# An antibody Fv against a cold-shock protein

Our target is a cold-shock protein from Pseudomonadota: MFAGIEPEPVIEEEPVDQQPQSDKPVGANNGVVKWFSTDKGYGFIQDDDGSEVFVHFRSIVGEGRRILREGQNVTFDVVTSDKGPQADNVRGA

We start from this Fv, its heavy (HC) and light (LC) chains each numbered sequentially: VH: EVQLQQSGAELVKPGASVKLSCKASGYTFTDSQMHWVKQRPGQGLEWIGLIFVEYGATYYNEKFKTRATLTVDKSSSTAYMQLSSLTSEDSAVYYCARERFSSGNFYFDVWGTGTTVTVSS VL: QIVLTQSPALMAASPGEKVTITCSVSSSVSGSFLHWYQQKSETSPKPWIYGTSNLASGVPIRFSGSGSGTSYSLTISSLEAEDAATYYCQQTGYFPLTFGGGTKLEIK

Predicted starting complex, target first:
């Protein structure tokens, strides 16, 4: 039984950080989950452009234990930070 | 025993910066996320941000994003928060807190001892 | 951001009484992200109830938590003097993480 699918809550949508945006349109990024730890609540997405993007469970759309699975296709926004790209608005594809 | 020992009280002038420390012991420092929380006298708790100790990724409350900087020194198991451009509104107790995953839940299971910052001219 | 509104802000009750403190959440959250902390004067907050209903280590069984969606509560079945404290609810499911304003509980 997969525990990662939950009814979506009513969430006040938060835009990406005030960081400079990536050179891709918001929500146009596609990638594949490289790994995700349910115990730590974070992982990495392999972006189709070849970069690795940090993802935290709080950046996944939904309610409950928002989790990702290795090999899962996702869409997402990229927020650039001092520590590299970070994903936001992550959705299963 | 898991402990988060915070640095001593700070008395600073408006416009200055302060760098607070939070030394972790009793657990593997790189296995956690460290949060910072502000508490003004007679007021509630306000989340400042978090740092993922292993990877250095940070997330900030928008209210603090332009003035707060979270860092870690893995070799000394110490987390830091620097807060710049201080005003009287920044006079508060500042806590670090470890976030723990337990039974499907993320919560702050250990809080630091707190550092009182007083901003006065 | 998700606003947590606690009620009452301040209350007093006698030893032995049942006490209920509420936390109203502006948008639905999973109960797994709703937590309570106890803070006594001049001390750091302590984890008290996590994931709506799980007691943190060392918390007396007279404490319980319940709720779902937008409405949560902390209940003390029979108040004891040592329970005088401020209680905060928190959500950790969405950025920014937010706390309720606190409920100060005094013993009469």
């Amino acid at each position: 039984m997969f525990a990662g699918i939950e009814p979506e809550p009513v969430i006040e949508e938060e835009p990406v950080d005030q960081q400079p945006q990536s050179d891709k349109p918001v929500g146009a990024n596609n990638g594949v989950v490289k790994w995700f730890s349910t115990d730590k609540g974070y992982g990495f997405i392999q972006d189709d452009d070849g970069s690795e993007v940090f993802v935290h469970f709080r950046s996944i759309v939904g309610e409950g234990r928002r989790i990702l699975r290795e090999g899962q296709n996702v869409t997402f926004d990229v927020v650039t930070s001092d520590k590299g790209p970070q994903a936001d608005n992550v959705r299963g594809a | 025993e898991v402990q988060l020992q915070q640095s001593g009280a700070e008395l600073v002038k408006p416009g200055a910066s302060v760098k607070l420390s939070c030394k972790a012991s009793g657990y593997t420092f790189t296995d956690s996320q460290m949060h910072w929380v502000k508490q003004r006298p007679g007021q509630g708790l306000e989340w400042i941000g978090l740092i993922f100790v292993e990877y250095g990724a940070t997330y900030y409350n928008e209210k603090f994003k332009t003035r707060a900087t979270l860092t870690v020194d893995k070799s000394s198991s110490t987390a830091y928060m620097q807060l710049s451009s201080l005003t009287s509104e920044d006079s508060a107790v500042y806590y670090c807190a470890r976030e723990r995953f337990s039974s499907g839940n993320f919560y702050f299971d250990v809080w630091g001892t707190g550092t009182t910052v007083t901003v006065s001219s | 951001q998700i606003v947590l509104t606690q009620s009452p802000a301040l209350m007093a009750a006698s030893p032995g009484e049942k006490v209920t403190i509420t936390c109203s959440v502006s948008s639905s959250v999973s109960g797994s992200f709703l937590h309570w902390y106890q803070q006594k004067s001049e001390t750091s907050p302590k984890p008290w109830i996590y994931g709506t209903s799980n007691l943190a280590s060392g918390v007396p069984i007279r404490f319980s938590g319940s709720g779902s969606g937008t409405s949560y509560s902390l209940t003390i079945s029979s108040l004891e003097a040592e329970d005088a404290a401020t209680y905060y609810c928190q959500q950790t499911g969405y950025f920014p993480l937010t706390f309720g304003g606190g409920t100060k509980l005094e013993i009469k």

Every structure and binding change here is a computational prediction, not an observation.

## CDR-H2 and CDR-L3

In the first trial, binding with HC Y55M and LC T92I is predicted to hold. The HC tyrosine lies against target W35, Y42 and F44, while methionine reaches target Y42 and F54, trading one hydrophobic contact patch for another. LC 92 hydrogen-bonds to target R58 through its backbone, which isoleucine can do too. The starting Fv remains the working design.

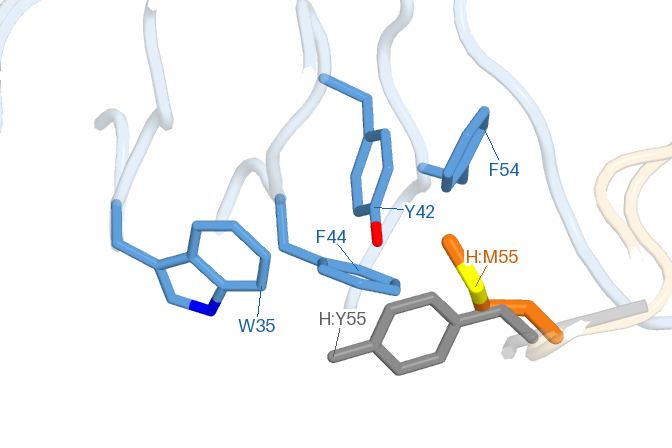
HC Y55M beside target W35, Y42, F44 and F54, with the old side chain gray, the new one orange and target residues blue. Each close-up shows one of several predicted models, with close polar atoms joined by dashes; the text goes by what most predictions agree on, which may be fewer bonds.

The LC S32G/F95W variant is a stronger predicted binder than the working design, and replaces it. LC 32 has no lasting contact before or after. At LC 95, tryptophan keeps phenylalanine's packing against target H56 and R58 and adds a hydrogen bond to S59. The indole's polar NH plausibly helps, though neither mutation is tested alone.

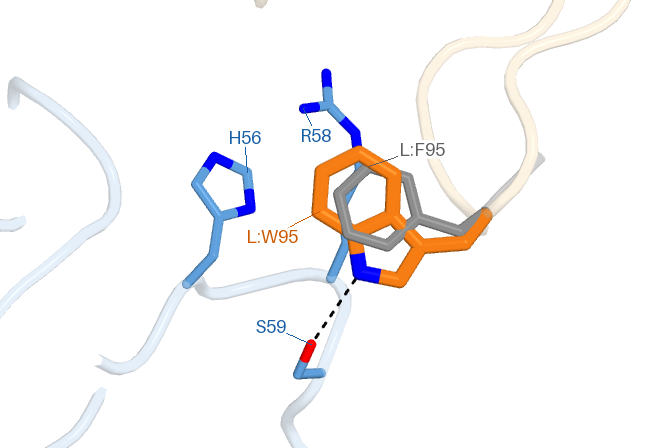
LC F95W beside target H56, R58 and S59.

If we make HC Y55F/A57I/E99L and LC W95D, binding is expected to be far poorer. No reliable pose emerges, so we reason from the old contacts. Leucine cannot keep the salt bridge from HC E99 to target R58, and aspartate removes the LC ring beside that arginine. Either loss could matter, as could the two changes over target F54.

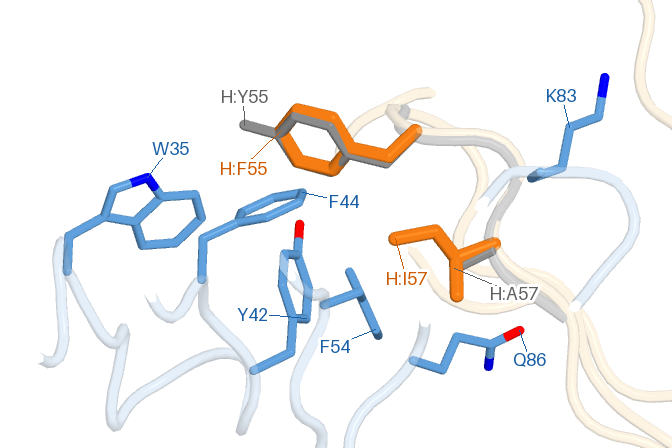
HC Y55F/A57I overlaid on the earlier pose, near target W35, Y42, F44 and F54.

Modelled binding by the HC Y55W/F101L variant trails the working design badly. Its placement is uncertain. Tryptophan may be too bulky for the target's aromatic patch, while leucine gives up the ring that meets target D39 and R65.

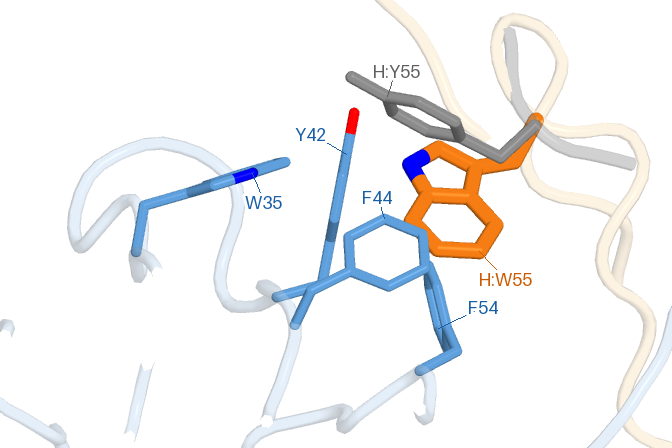
HC Y55W overlaid on the earlier pose, with target W35, Y42, F44 and F54.

## Around target R65 and R66

For HC F101Y with LC G93D, the predicted effect is strongly unfavorable. The LC aspartate retains a backbone hydrogen bond to target R66 and gains salt bridges to R65 and R69. But the Fv sits differently, and HC 101 leaves target D39 and R65 to graze T38. New charge pairs apparently cannot make up for the rearrangement.

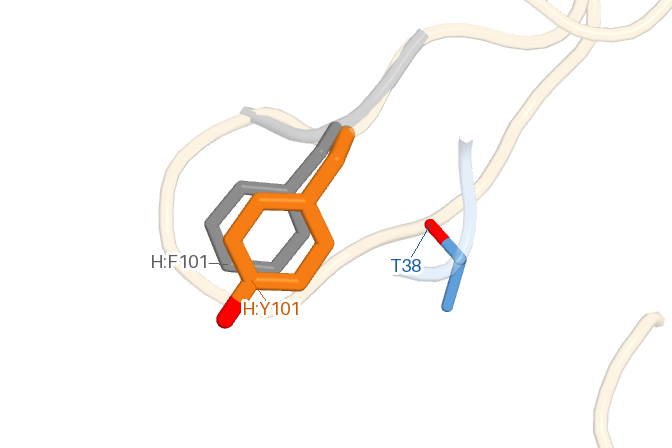
HC F101Y near target T38, with the old binder overlaid on the new pose.

Predicted binding with HC G56D/E99I and LC T92Y/Y94E worsens sharply. We get no trustworthy structure. Again, HC 99 loses the charge that pairs with target R58, and this time LC 94 loses the ring against target R66. With four mutations, the cause stays open.

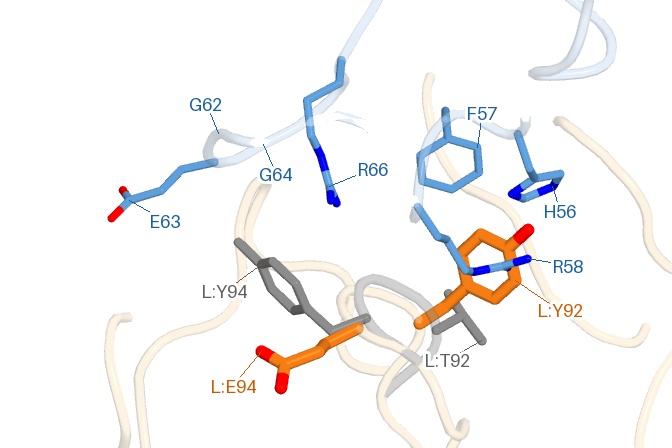
LC T92Y/Y94E overlaid on the earlier pose, near target R58, G62, E63 and R66.

The variant with HC F52R and LC Y94M is modelled as a much weaker binder. It cannot be placed with confidence. HC F52 nestles among target Y42, F54 and H56, where a long, charged arginine may be costly to bury. The LC ring beside target R66 is also gone again.

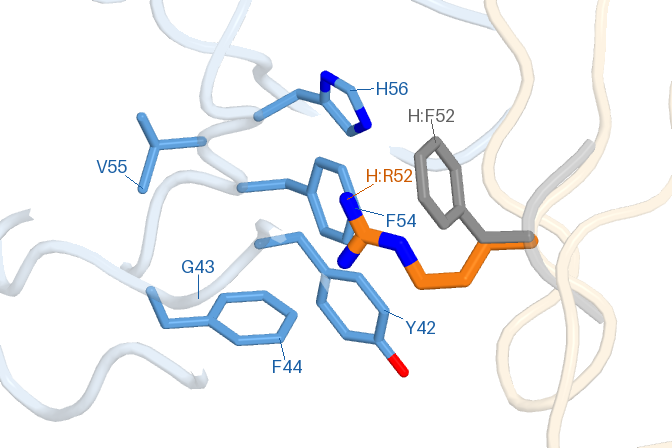
HC F52R overlaid on the earlier pose, near target Y42, F44, F54 and H56.

If we make HC D31G and LC F33R, we can expect far poorer binding. The pose is unresolved. HC D31 only brushes target K40, but LC F33 rests against target F57, G64 and R65, so an arginine there might repel R65. Our working design still carries just LC S32G/F95W.

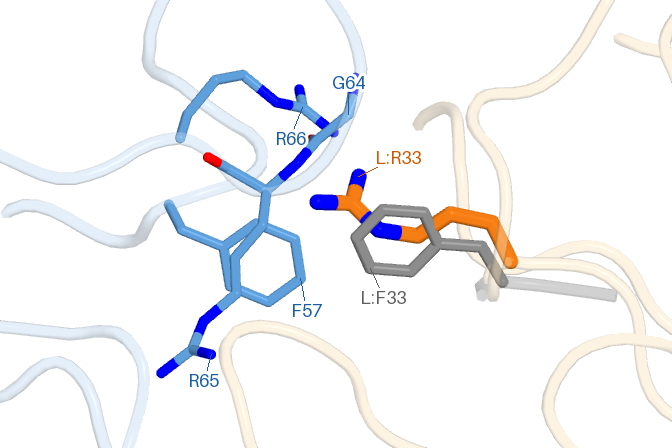
LC F33R overlaid on the earlier pose, with target F57, G64, R65 and R66.

## The target's aromatic face and R58

Computed binding by the HC Q33E/Y55F/A57I/G104D variant surpasses that of the working design, and we carry all four forward. The pose shifts. HC 33 exchanges a hydrogen bond to the target K40 backbone for one to H56 and a salt bridge to R58. HC 104, which hardly reached target R65, now forms a salt bridge with it.

Meanwhile, HC I57 extends alanine's contact with target F54 to Q86, HC F55 keeps only target Y42, and HC F101 loses target D39. Pairing acids with the two arginines is an attractive explanation, but no single mutation can claim the credit.

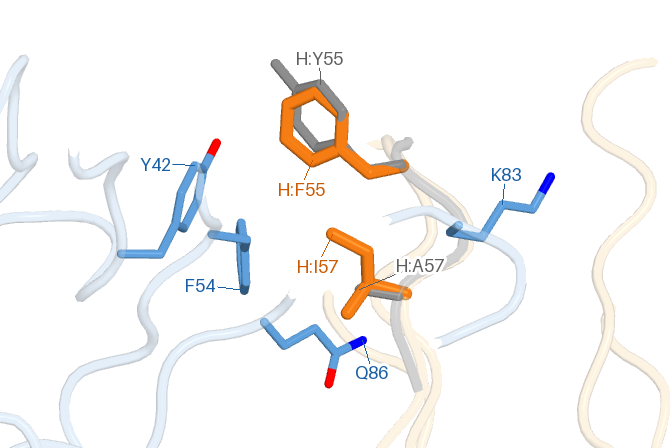
HC Y55F/A57I with target Y42, F54, K83 and Q86, the old binder overlaid on the new pose.

For HC L50F/F52H/E99D with LC S30N, the prediction is very unfavorable. Without a dependable pose, we can only suggest why. The shorter acid at HC 99 may struggle to reach target R58, HC F50 may crowd that arginine, and HC H52 offers target Y42 a more polar partner.

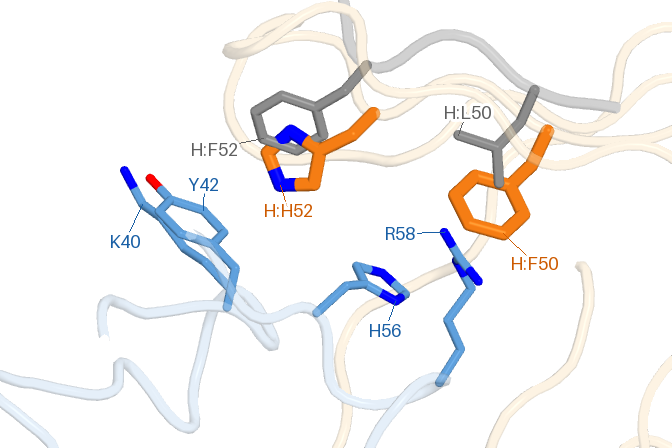
HC L50F/F52H with target K40, Y42, H56 and R58.

Binding with HC F106M and LC F33L is predicted to hold, and we keep the working design. Both replacements still touch target F57, although the methionine loses target K40 and the leucine loses target R65. Non-aromatic hydrophobic side chains seem sufficient here.

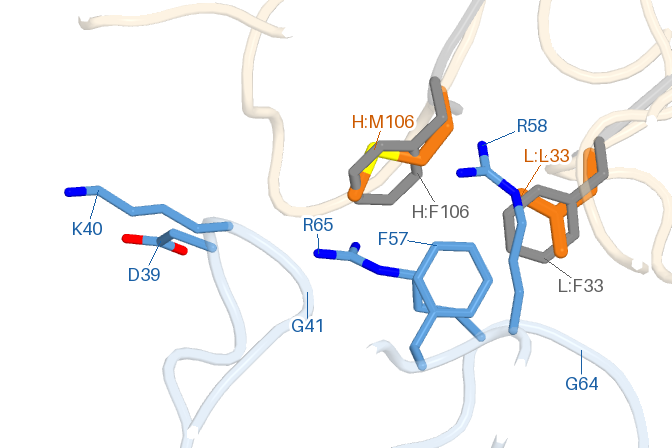
HC F106M and LC F33L near target K40, F57, G64 and R65.

The HC F52V/N105S variant is a stronger predicted binder and becomes the working design. At HC 52, phenylalanine by now touches only target Y42, whereas valine meets both Y42 and F54. Nearby, HC F55 regains target F54, and HC E54 gains a salt bridge to target K40 and a hydrogen bond to Y42.

In exchange, HC F101 loses target K40 and HC F106 loses target R65. Perhaps the smaller valine lets CDR-H2 settle closer. HC 105 makes no stable contact either way, though an indirect contribution is possible.

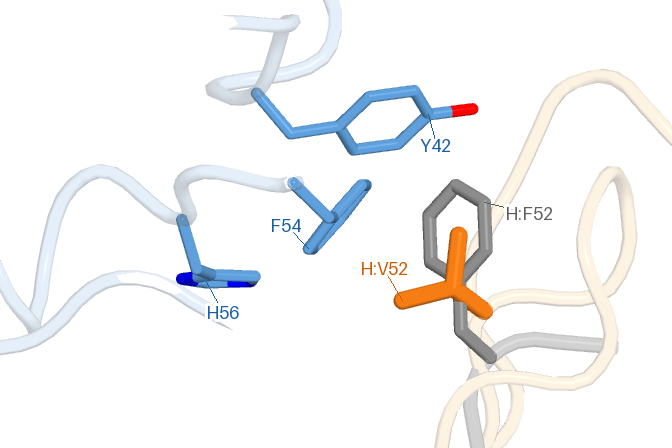
HC F52V beside target Y42, F54 and H56.

## The rim near target K40 and G64

If we make HC D31E and LC F33S, binding is expected to be comparable, so neither is kept. HC 31 loses its faint contact with target K40, and serine gives up target F57, G64 and R65. HC F106 picks up target R65, which may compensate. The earlier setback with LC F33R therefore probably involves more than losing a ring.

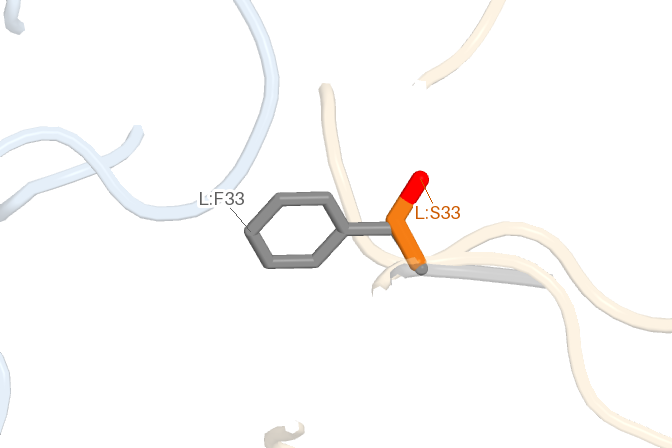
LC F33S, with the old binder overlaid on the new pose and no target residue close enough to draw.

Modelled binding with HC V52G/G56R/F106Y and LC Y94N falls far behind the working design. Glycine abandons target Y42 and F54, and asparagine only skims target R66. The pose shifts, separating HC F55 from target F54 and HC I57 from target Q86. HC Y106 gains a hydrogen bond to the target T38 backbone, apparently too little to offset the lost packing.

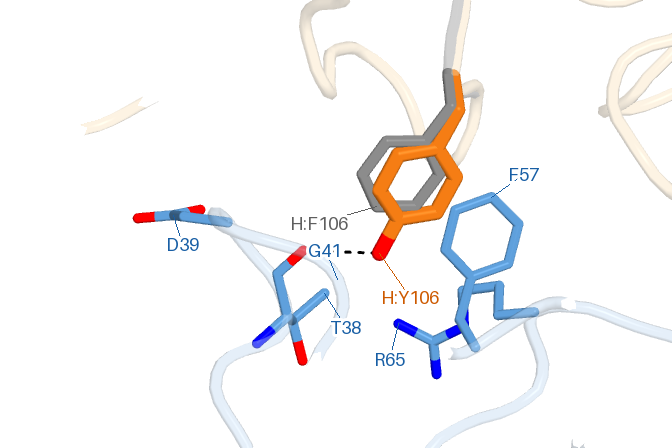
HC F106Y near target T38, D39, G41 and F57, the old binder overlaid on the new pose.

For HC E54P with LC S30T, the predicted effect is neutral, and the working design stands. Proline loses the polar bonds to target K40 and Y42. However, HC D31 takes over the salt bridge to that lysine, and the LC threonine hydrogen-bonds to the target G64 backbone. Gains and losses may cancel.

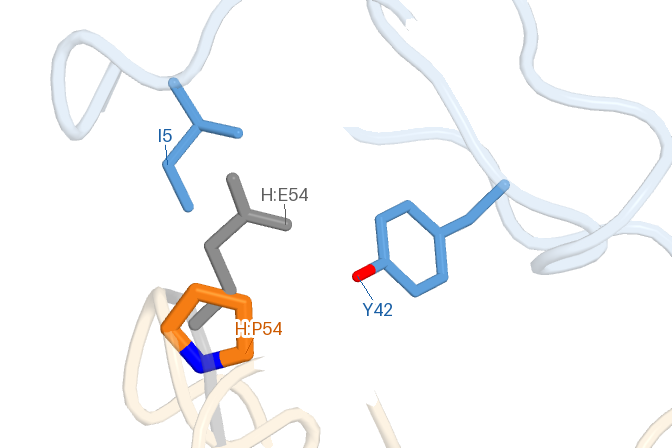
HC E54P with target I5 and Y42, the old binder overlaid on the new pose.

Binding with HC D31W/L50V holds in the prediction, and neither mutation is adopted. HC D31 merely grazes target K40, as HC L50 does target H56 and R58, and their replacements make no persistent contact. CDR-H3 reshuffles its contacts around target D39, K40 and R65 with no apparent net benefit.

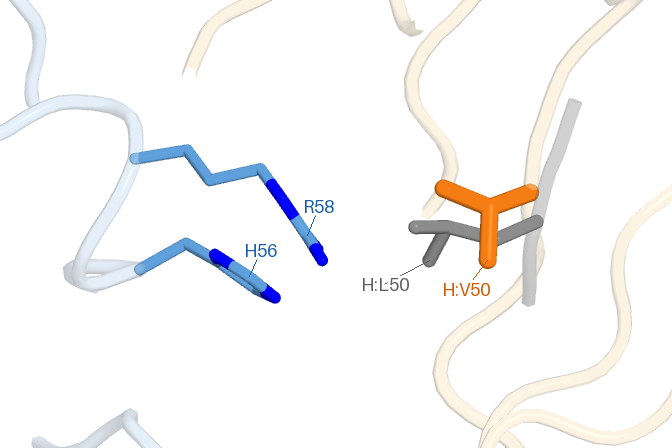
HC L50V near target H56 and R58.

## The whole interface

Our best design carries HC Q33E/F52V/Y55F/A57I/G104D/N105S and LC S32G/F95W, and is predicted to bind far better than the starting Fv.

Here is its sequence: VH: EVQLQQSGAELVKPGASVKLSCKASGYTFTDSEMHWVKQRPGQGLEWIGLIVVEFGITYYNEKFKTRATLTVDKSSSTAYMQLSSLTSEDSAVYYCARERFSSDSFYFDVWGTGTTVTVSS VL: QIVLTQSPALMAASPGEKVTITCSVSSSVSGGFLHWYQQKSETSPKPWIYGTSNLASGVPIRFSGSGSGTSYSLTISSLEAEDAATYYCQQTGYWPLTFGGGTKLEIK

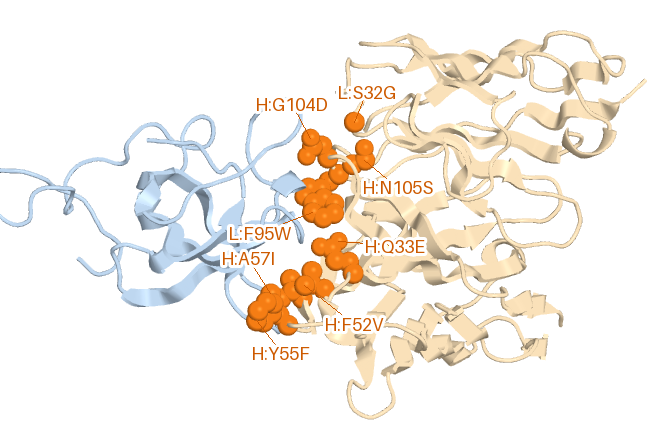
The final complex, with the target pale blue, the binder pale orange and side chains that differ from the start as orange spheres.

So what does this target want? The predictions favor hydrophobic cover for target W35, Y42, F44 and F54, supplied by HC V52, F55, I57 and Y59. They favor acids facing its arginines: HC E33 and E99 for target R58, and HC D104 for target R65. They also favor tryptophan at LC 95, which lies against target H56 and R58 while hydrogen-bonding to S59. Target F57 accepts either phenylalanine or methionine at HC 106, and HC 31 and 54 allow some freedom.

Because mutations always come in groups, the warnings are tentative. The predictions argue against replacing HC E99, HC F101 or LC Y94, against arginine at LC 33 or tryptophan at HC 55, and against a charged, polar or absent side chain at HC 52, where a compact hydrophobic residue fares best.